# An antibody Fv against a snake cystatin

The starting design is an antibody Fv whose heavy CDR-H3 loop lies across a helix and the neighbouring strands of a cystatin from Colubroidea snakes. All structures and effects described here are computed predictions and may not reflect real binding.

Target: IPGGLSPRDVTDPDVQEAAAFAVEKYNAGSKNDYYFKERRVVEAQSQVVSGVKYYLMMELLKTTCKKTVGRPKGYQEIQNCNLPPENQQEEITCRFEVWSRPWLPSTSLTK

Starting design: VH: QVQLVQSGAEVRKPGASVKVSCKASGDDFKIYGYSWVRQAPGQGLEWMGSIYLIIGTAAYAQKFQGRVTITADESTSTAYMELSSLRSEDTAIYYCARLGRLSRAFRSWGKGTLVTVSS VL: DIQMTQSPSTLSASIGDRVTITCRASEGIEDGLAWYQQKPGKAPKLLIYKADYLQSGAPSRFSGSGSGTDFTLTISSLQPDDFATYYCQQTYTLPFTFGGGTKLEIK

This is the structural model for those sequences.
Amino acid sequence: IPGGLSPRDVTDPDVQEAAAFAVEKYNAGSKNDYYFKERRVVEAQSQVVSGVKYYLMMELLKTTCKKTVGRPKGYQEIQNCNLPPENQQEEITCRFEVWSRPWLPSTSLTK
Amino acid sequence: QVQLVQSGAEVRKPGASVKVSCKASGDDFKIYGYSWVRQAPGQGLEWMGSIYLIIGTAAYAQKFQGRVTITADESTSTAYMELSSLRSEDTAIYYCARLGRLSRAFRSWGKGTLVTVSS
Amino acid sequence: DIQMTQSPSTLSASIGDRVTITCRASEGIEDGLAWYQQKPGKAPKLLIYKADYLQSGAPSRFSGSGSGTDFTLTISSLQPDDFATYYCQQTYTLPFTFGGGTKLEIK
């Protein structure tokens, strides 16, 4: 049932949705006091398994939005966060695996 | 980005069946789910069922269980909905839609197929 | 089945107004909610998914909020093109269900 890896256009709406999910989960699991937002998806691949796995390489930028107690910010709120001046910006590159099984009630981040 | 092209309007008598097609343009037909949603004149939207091609199964709303069959043909990239034992209240526009992969929202919609059931 | 209750059923507003439409689920649906715009004679068009994600190509004046059972769609400054009927839909579990719709009329 597992298929080979297929390159994906980073502008594909399904890739964009997987990237948004990855950003939310990255921030939820991160110990950093500040939200990191998506700068861009560098590369995307997919694989047919029991569902579809997306393999994303993404660049994230540290924002000026501080995490607070209460409801975490969603992707759109995170993307609206301001960045520090260009010479103070912090960028990280991360790899994510997002497993889409739309017949199930939830999506999984496997890395 | 995907275009969903539906078959043309149909007129049927009560008791008959109708089968509406929905051809998807673009790649990777098999990895998506496809849904059928209907709208009677002046009414809201009503989900009828969905097919998830990777697992080869369809799910149906209870109201339509036993009367609706949703299938797909991978070789033609076409989804189908067949509704049997038609009644006048089945007169509606029938839409096909492709689901988003993580959100399960209906991201792309066909233009709809009018099915009229009259005696 | 999860019932989706949408209010108001009809709303009249002027160009430039801030408009809010609400949707309540009969059970918790987390963030599994979508908003659609439908103009007469046309198919519905996705505006918002997962409660607050703006669909690509949708105008930025549209926003969604909420989680659990109570959700809102907001239009920050109403434009003439926004005359339409709006539907919410829970995407959390089968069977998928829609709200009854809100017809937005521009004065």

Numbering is sequential along each chain, with no antibody scheme applied. Binder residues are marked heavy or light, and unmarked residues belong to the target.

CDR-H3 meets the helix at Asp14 and Glu17 and reaches Val52 and Ser100 on the strands. CDR-H2 rests against the loop residues Gly51, Pro102 and Trp103. At the edges, heavy Asp28 pairs with Arg8, and light Lys50 with Glu24. Each design is built from and compared with the best so far, called the working design.

## The charged edges and heavy-chain loops

According to the prediction, serine in place of heavy Asp28 and glycine in place of light Asp52 make the binder worse at holding the target. Serine cannot keep the salt bridge to Arg8, which may outweigh removing a negative charge near Glu77. The variant has no reliable pose in which to check this.

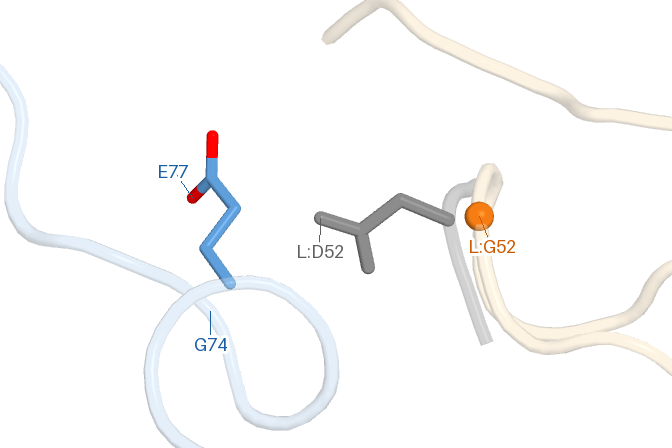
Glycine in place of light Asp52 near Gly74 and Glu77, with the old side chain gray, the new one orange and target residues blue. In every panel, a dashed line is a polar contact in that particular model; some don't hold up in repeat predictions, and the text doesn't count them.

Tyrosine in place of heavy Leu102, again with glycine in place of light Asp52, gives poorer predicted binding. The leucine nestles among Glu17, Ala18, Phe21, Ser100 and Thr107, where a hydroxyl could be hard to bury. However, the pose is uncertain, and the glycine common to both designs could also be responsible.

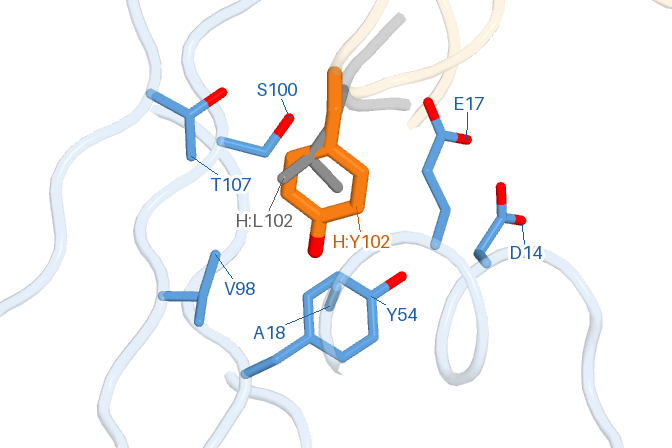
Tyrosine in place of heavy Leu102, with Glu17, Ala18, Tyr54 and Val98.

Glutamine in place of heavy Ile31 and asparagine in place of heavy Ser103 render the modelled binder less sticky. The isoleucine covers Val52, and the serine hydrogen-bonds to Glu17 through both backbone and side chain. No dependable pose emerges, but a polar amide plausibly suits valine poorly, and asparagine may crowd the helix.

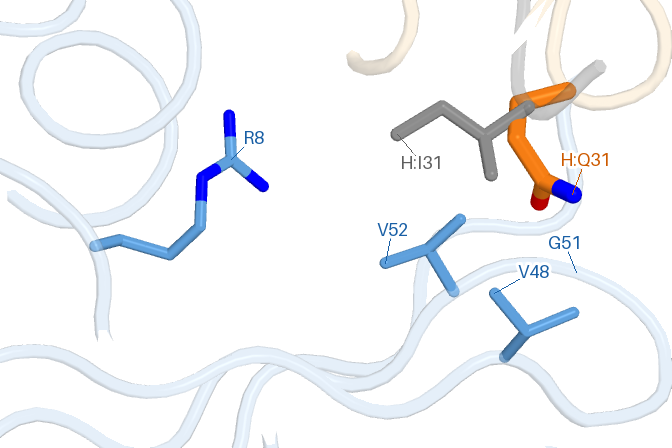
Glutamine in place of heavy Ile31, with Arg8, Val48, Gly51 and Val52.

A variant with methionine in place of heavy Ile54 and valine in place of heavy Ile55 is expected to bind about as well as the working design. Both still touch Trp103, and the methionine keeps the contact with Gly51. This patch seems to accept more than one nonpolar shape. The starting design stays in place.

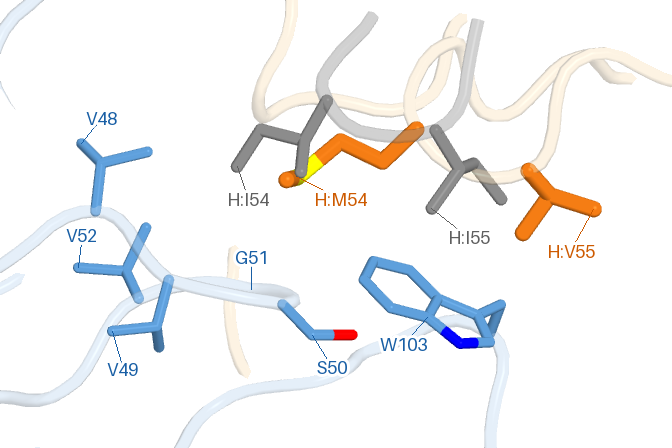
Methionine in place of heavy Ile54 and valine in place of heavy Ile55, with Val48, Gly51 and Trp103.

## The helix face and its surroundings

Serine in place of heavy Tyr32 and glycine in place of heavy Ser103 leave the predicted interaction essentially undisturbed. The tyrosine's contacts with Asp14 disappear, but heavy Arg98 picks up a salt bridge there, perhaps compensating. Glycine keeps the backbone hydrogen bond to Glu17, suggesting that the serine hydroxyl is dispensable. Neither mutation is kept.

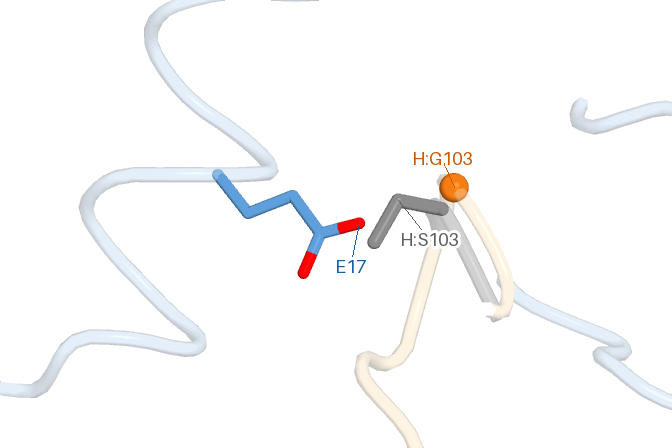
Glycine in place of heavy Ser103, beside Glu17.

With phenylalanine in place of heavy Tyr52 and methionine in place of heavy Arg101, predicted binding improves greatly. Phenylalanine lies against Pro102 and Trp103 as the tyrosine did. Methionine retains the arginine's contacts with Asp14, Val52 and Ser100, and adds packing on Pro102 and a backbone hydrogen bond to Asp14. Heavy Leu102 now reaches Tyr54, while heavy Tyr32 lets go of Asp14.

A flexible, uncharged chain may suit this partly nonpolar site better than arginine, which formed no salt bridge despite the nearby acid. The credit cannot be divided, and both mutations enter the working design.

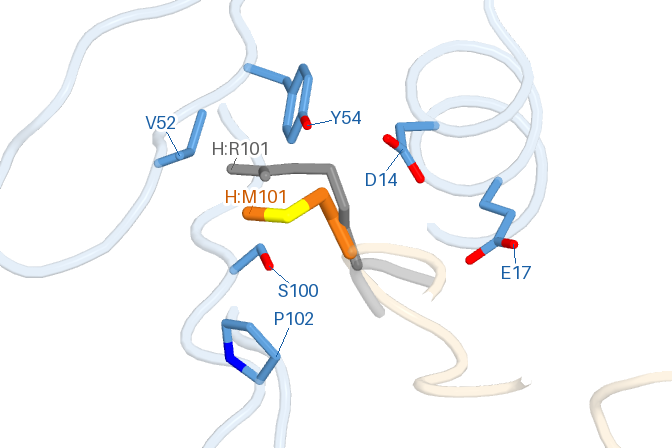
Methionine in place of heavy Arg101, with Asp14, Val52, Ser100 and Pro102.

According to the model, histidine in place of heavy Ser103 and isoleucine in place of light Tyr53 loosen the binder's hold. Histidine still bonds to Glu17 but loses the backbone link, and heavy Met101 loses its own to Asp14, as though the ring displaces the loop. Isoleucine keeps Tyr75 but gives up Ala20 and the hydrogen bond to Glu24.

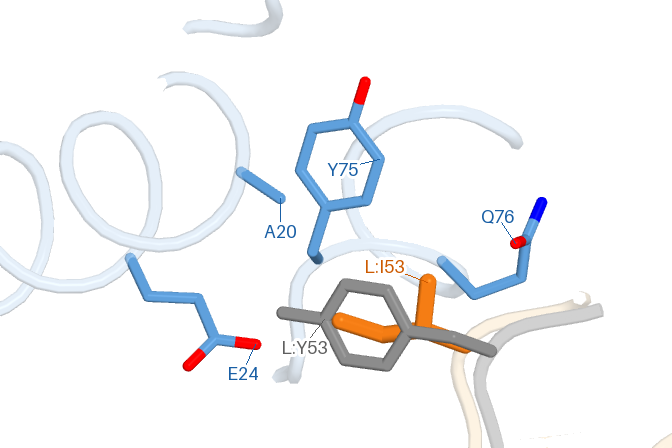
Isoleucine in place of light Tyr53, with Ala20, Glu24, Tyr75 and Gln76.

For phenylalanine in place of heavy Arg107 and leucine in place of light Tyr92, the bottom line is poorer predicted binding. The arginine's salt bridge with Glu17 becomes simple packing, and its Pro13 contact goes. Leucine only grazes Pro105, where the tyrosine sat firmly. Leaving Glu17 without its charged partner is a likely cost.

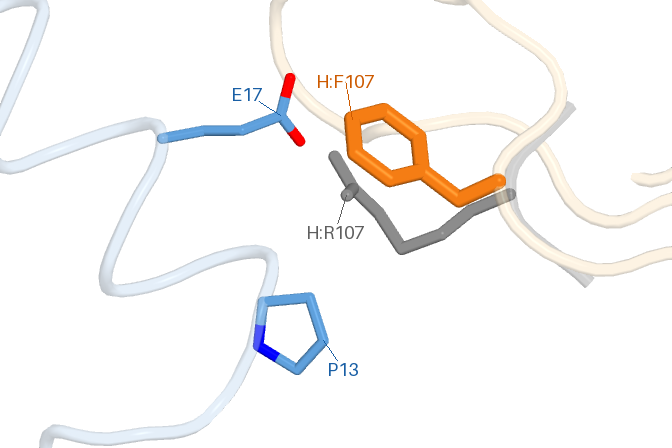
Phenylalanine in place of heavy Arg107, with Pro13 and Glu17.

Lysine in place of heavy Met101 and tyrosine in place of heavy Ser103 render the binder far less sticky in the model. No trustworthy pose results. Presumably lysine returns a charge to the site beside Val52, while tyrosine needs more room at Glu17 than serine or glycine does.

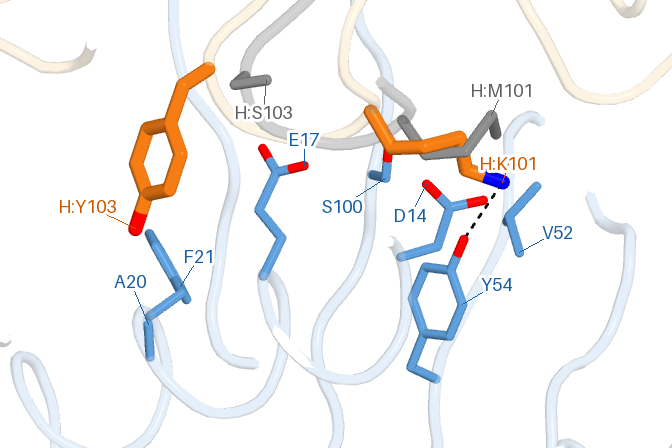
Lysine in place of heavy Met101 and tyrosine in place of heavy Ser103, with Asp14, Glu17, Val52 and Ser100.

A variant with phenylalanine in place of heavy Ile55 and tyrosine in place of heavy Met101 is expected to be much less able to bind. It too lacks a settled pose. Rigid rings may not fit where isoleucine meets Trp103 or where methionine threads between Asp14, Val52 and Pro102.

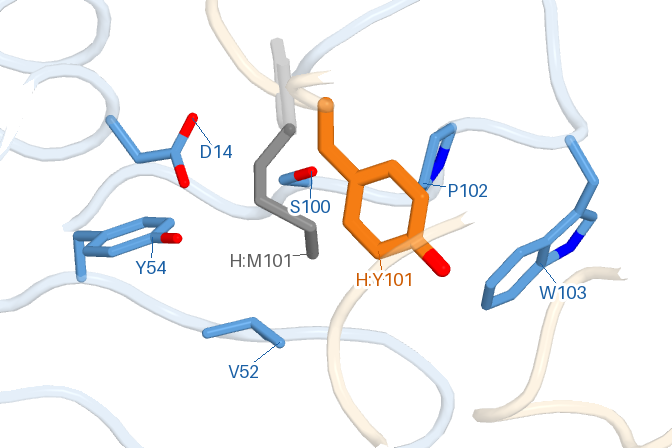
Tyrosine in place of heavy Met101, laid onto the earlier design's pose, with Asp14, Val52, Ser100 and Pro102.

With alanine in place of heavy Gly100 and phenylalanine in place of heavy Leu102, the predicted interaction is reinforced. Alanine, like the glycine, only brushes Asp14 and Glu17, though it may stiffen the loop. Phenylalanine keeps the packing on Glu17, Ala18, Tyr54 and Ser100 and reaches Val98, while the Phe21 and Thr107 contacts and the backbone bond to Glu17 drop out. A nonpolar ring may fill this pocket between helix and strands more fully. Both mutations are carried forward.

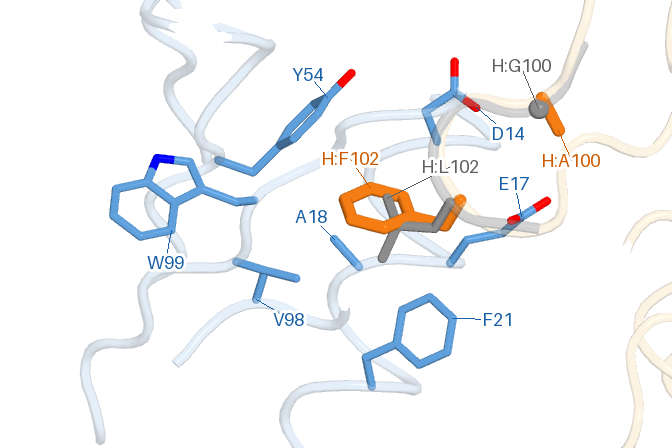
Phenylalanine in place of heavy Leu102 and alanine in place of heavy Gly100, with Glu17, Ala18, Tyr54 and Val98.

## The target loops and the edge of the helix

With isoleucine in place of heavy Arg104 and tryptophan in place of light Tyr92, modelled binding weakens sharply. The arginine hydrogen-bonds to Ser106 and the backbone of Pro102 and Leu104, whereas isoleucine merely rests on Pro102. Tryptophan loses the tyrosine's contacts with Ser106 and Thr107 and hardly reaches Pro105. The loop's exposed backbone probably needs hydrogen-bond donors.

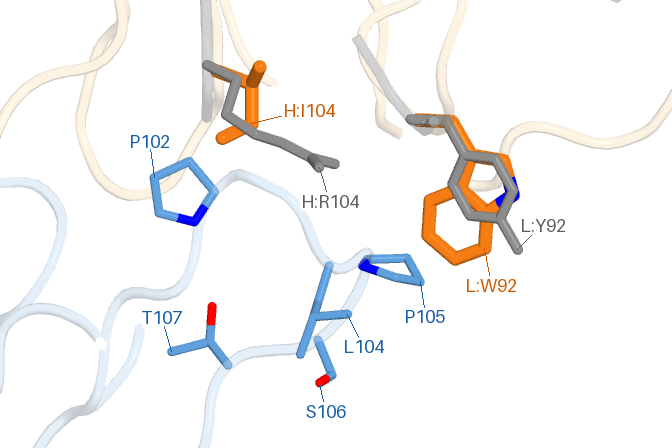
Isoleucine in place of heavy Arg104 and tryptophan in place of light Tyr92, with Pro102, Leu104, Pro105 and Ser106.

According to the prediction, glutamate in place of heavy Tyr32 and leucine in place of heavy Ile54 make the binder much worse at holding the target. Leucine preserves the contacts with Val48, Gly51 and Trp103. Glutamate brings a negative charge close to Asp14, which the tyrosine only skims. Repulsion is the likelier explanation, even though heavy Arg98 gains a salt bridge to Asp14.

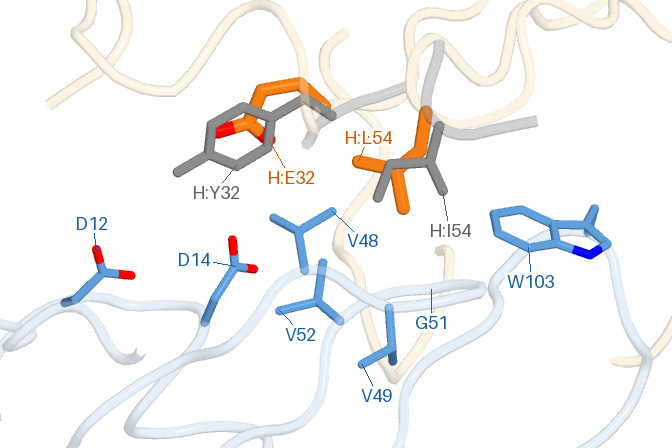
Leucine in place of heavy Ile54 and glutamate in place of heavy Tyr32, with Asp14, Val48, Gly51 and Trp103.

Phenylalanine in place of light Tyr92 and tyrosine in place of light Phe96 leave predicted binding largely unaffected. The new phenylalanine trades Ser106 and Thr107 for Pro105, and the new hydroxyl bonds to the backbone of Pro102. These changes may cancel out, and the working design stays as it is.

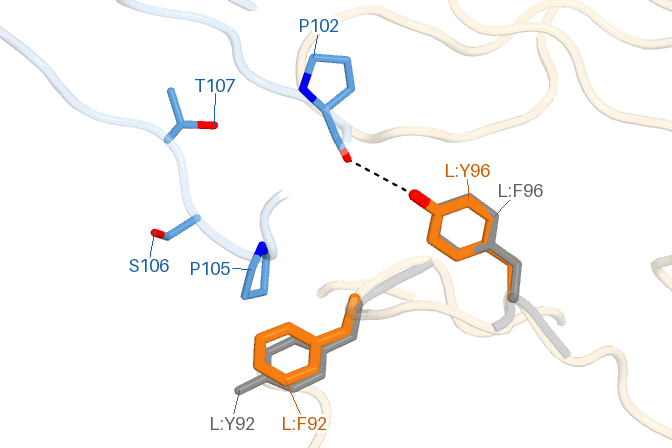
Phenylalanine in place of light Tyr92 and tyrosine in place of light Phe96, with Pro102, Pro105, Ser106 and Thr107.

## The central pocket and its flanks

Serine in place of heavy Phe102 and methionine in place of light Leu94 render the modelled binder less sticky. Methionine touches Trp103 as the leucine did. Serine reaches only Glu17, abandoning Ala18, Tyr54, Val98 and Ser100, so the vacated pocket is the probable cause.

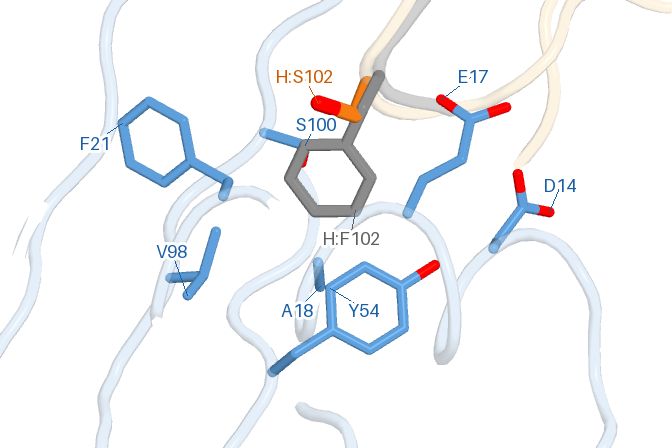
Serine in place of heavy Phe102, with Glu17, Ala18, Tyr54, Val98 and Ser100.

A variant with proline in place of heavy Ile55 and serine in place of light Tyr53 is predicted to be better able to bind. Proline stays against Trp103 and may steady CDR-H2. Serine gives up Ala20, Glu24 and Tyr75 but forms a hydrogen bond with Gln76, which the isoleucine tried there could not do. The contacts alone do not clearly explain the gain. Both mutations join the working design.

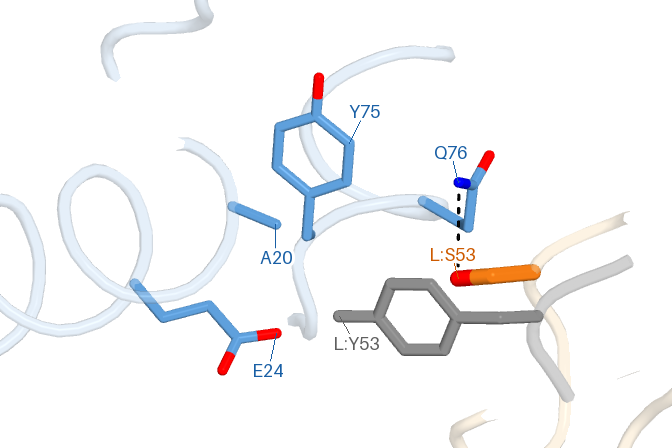
Serine in place of light Tyr53, with Ala20, Glu24, Tyr75 and Gln76.

Due to arginine in place of heavy Tyr32 and tryptophan in place of heavy Phe102, the predicted interaction is badly undermined. Arginine gains salt bridges to Asp12 and Asp14. Tryptophan, however, shifts toward Phe21 and Thr107 and loses Ala18, Tyr54, Val98 and Ser100, while heavy Met101 stops packing on Val52 and Ser100. The larger ring seems not to fit, and the new salt bridges do not rescue the design.

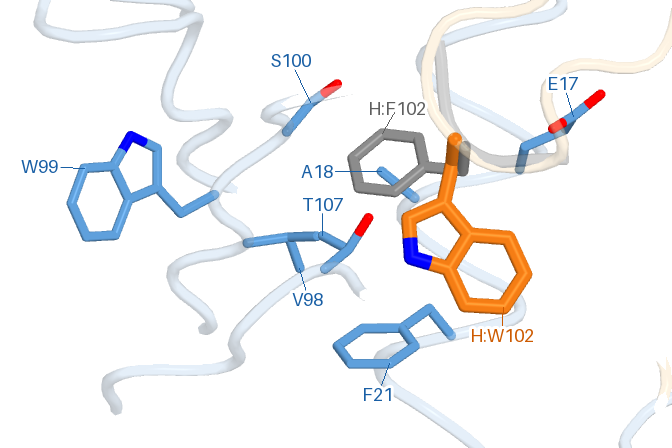
Tryptophan in place of heavy Phe102, with Glu17, Ala18, Phe21, Val98 and Thr107.

## What the target wants

The best design carries heavy Phe52, Pro55, Ala100, Met101 and Phe102, with light Ser53. It has a confidently modelled interface and is predicted to bind far better than the start.

Final design: VH: QVQLVQSGAEVRKPGASVKVSCKASGDDFKIYGYSWVRQAPGQGLEWMGSIFLIPGTAAYAQKFQGRVTITADESTSTAYMELSSLRSEDTAIYYCARLAMFSRAFRSWGKGTLVTVSS VL: DIQMTQSPSTLSASIGDRVTITCRASEGIEDGLAWYQQKPGKAPKLLIYKADSLQSGAPSRFSGSGSGTDFTLTISSLQPDDFATYYCQQTYTLPFTFGGGTKLEIK

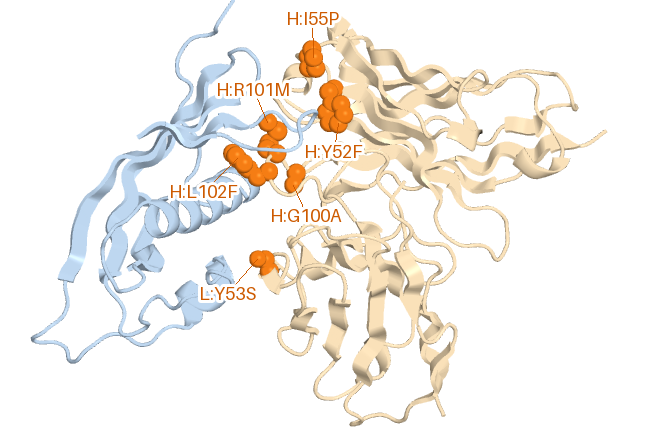
The final complex, with the target pale blue, the binder pale orange and side chains that differ from the start as orange spheres.

Because the mutations come in pairs, preferences at single positions are inferences. The predictions favor a CDR-H3 with flexible, uncharged methionine at heavy 101 against Val52, and phenylalanine at heavy 102 in the pocket lined by Ala18, Tyr54 and Val98. Heavy 103 is best kept small, so its backbone can bond to Glu17. Arginine suits heavy 104, facing the target's loop backbone, and heavy 107, facing the acidic helix.

Around this core, they favor nonpolar CDR-H2 residues against Trp103, with a compact one at heavy 55, and serine at light 53 beside Gln76. The best design also keeps the salt bridges from heavy Asp28 to Arg8 and light Lys50 to Glu24.

The predictions argue against a charge or ring at heavy 101, serine or tryptophan (and possibly tyrosine) at heavy 102, bulk at heavy 103, and a further acid next to Asp14.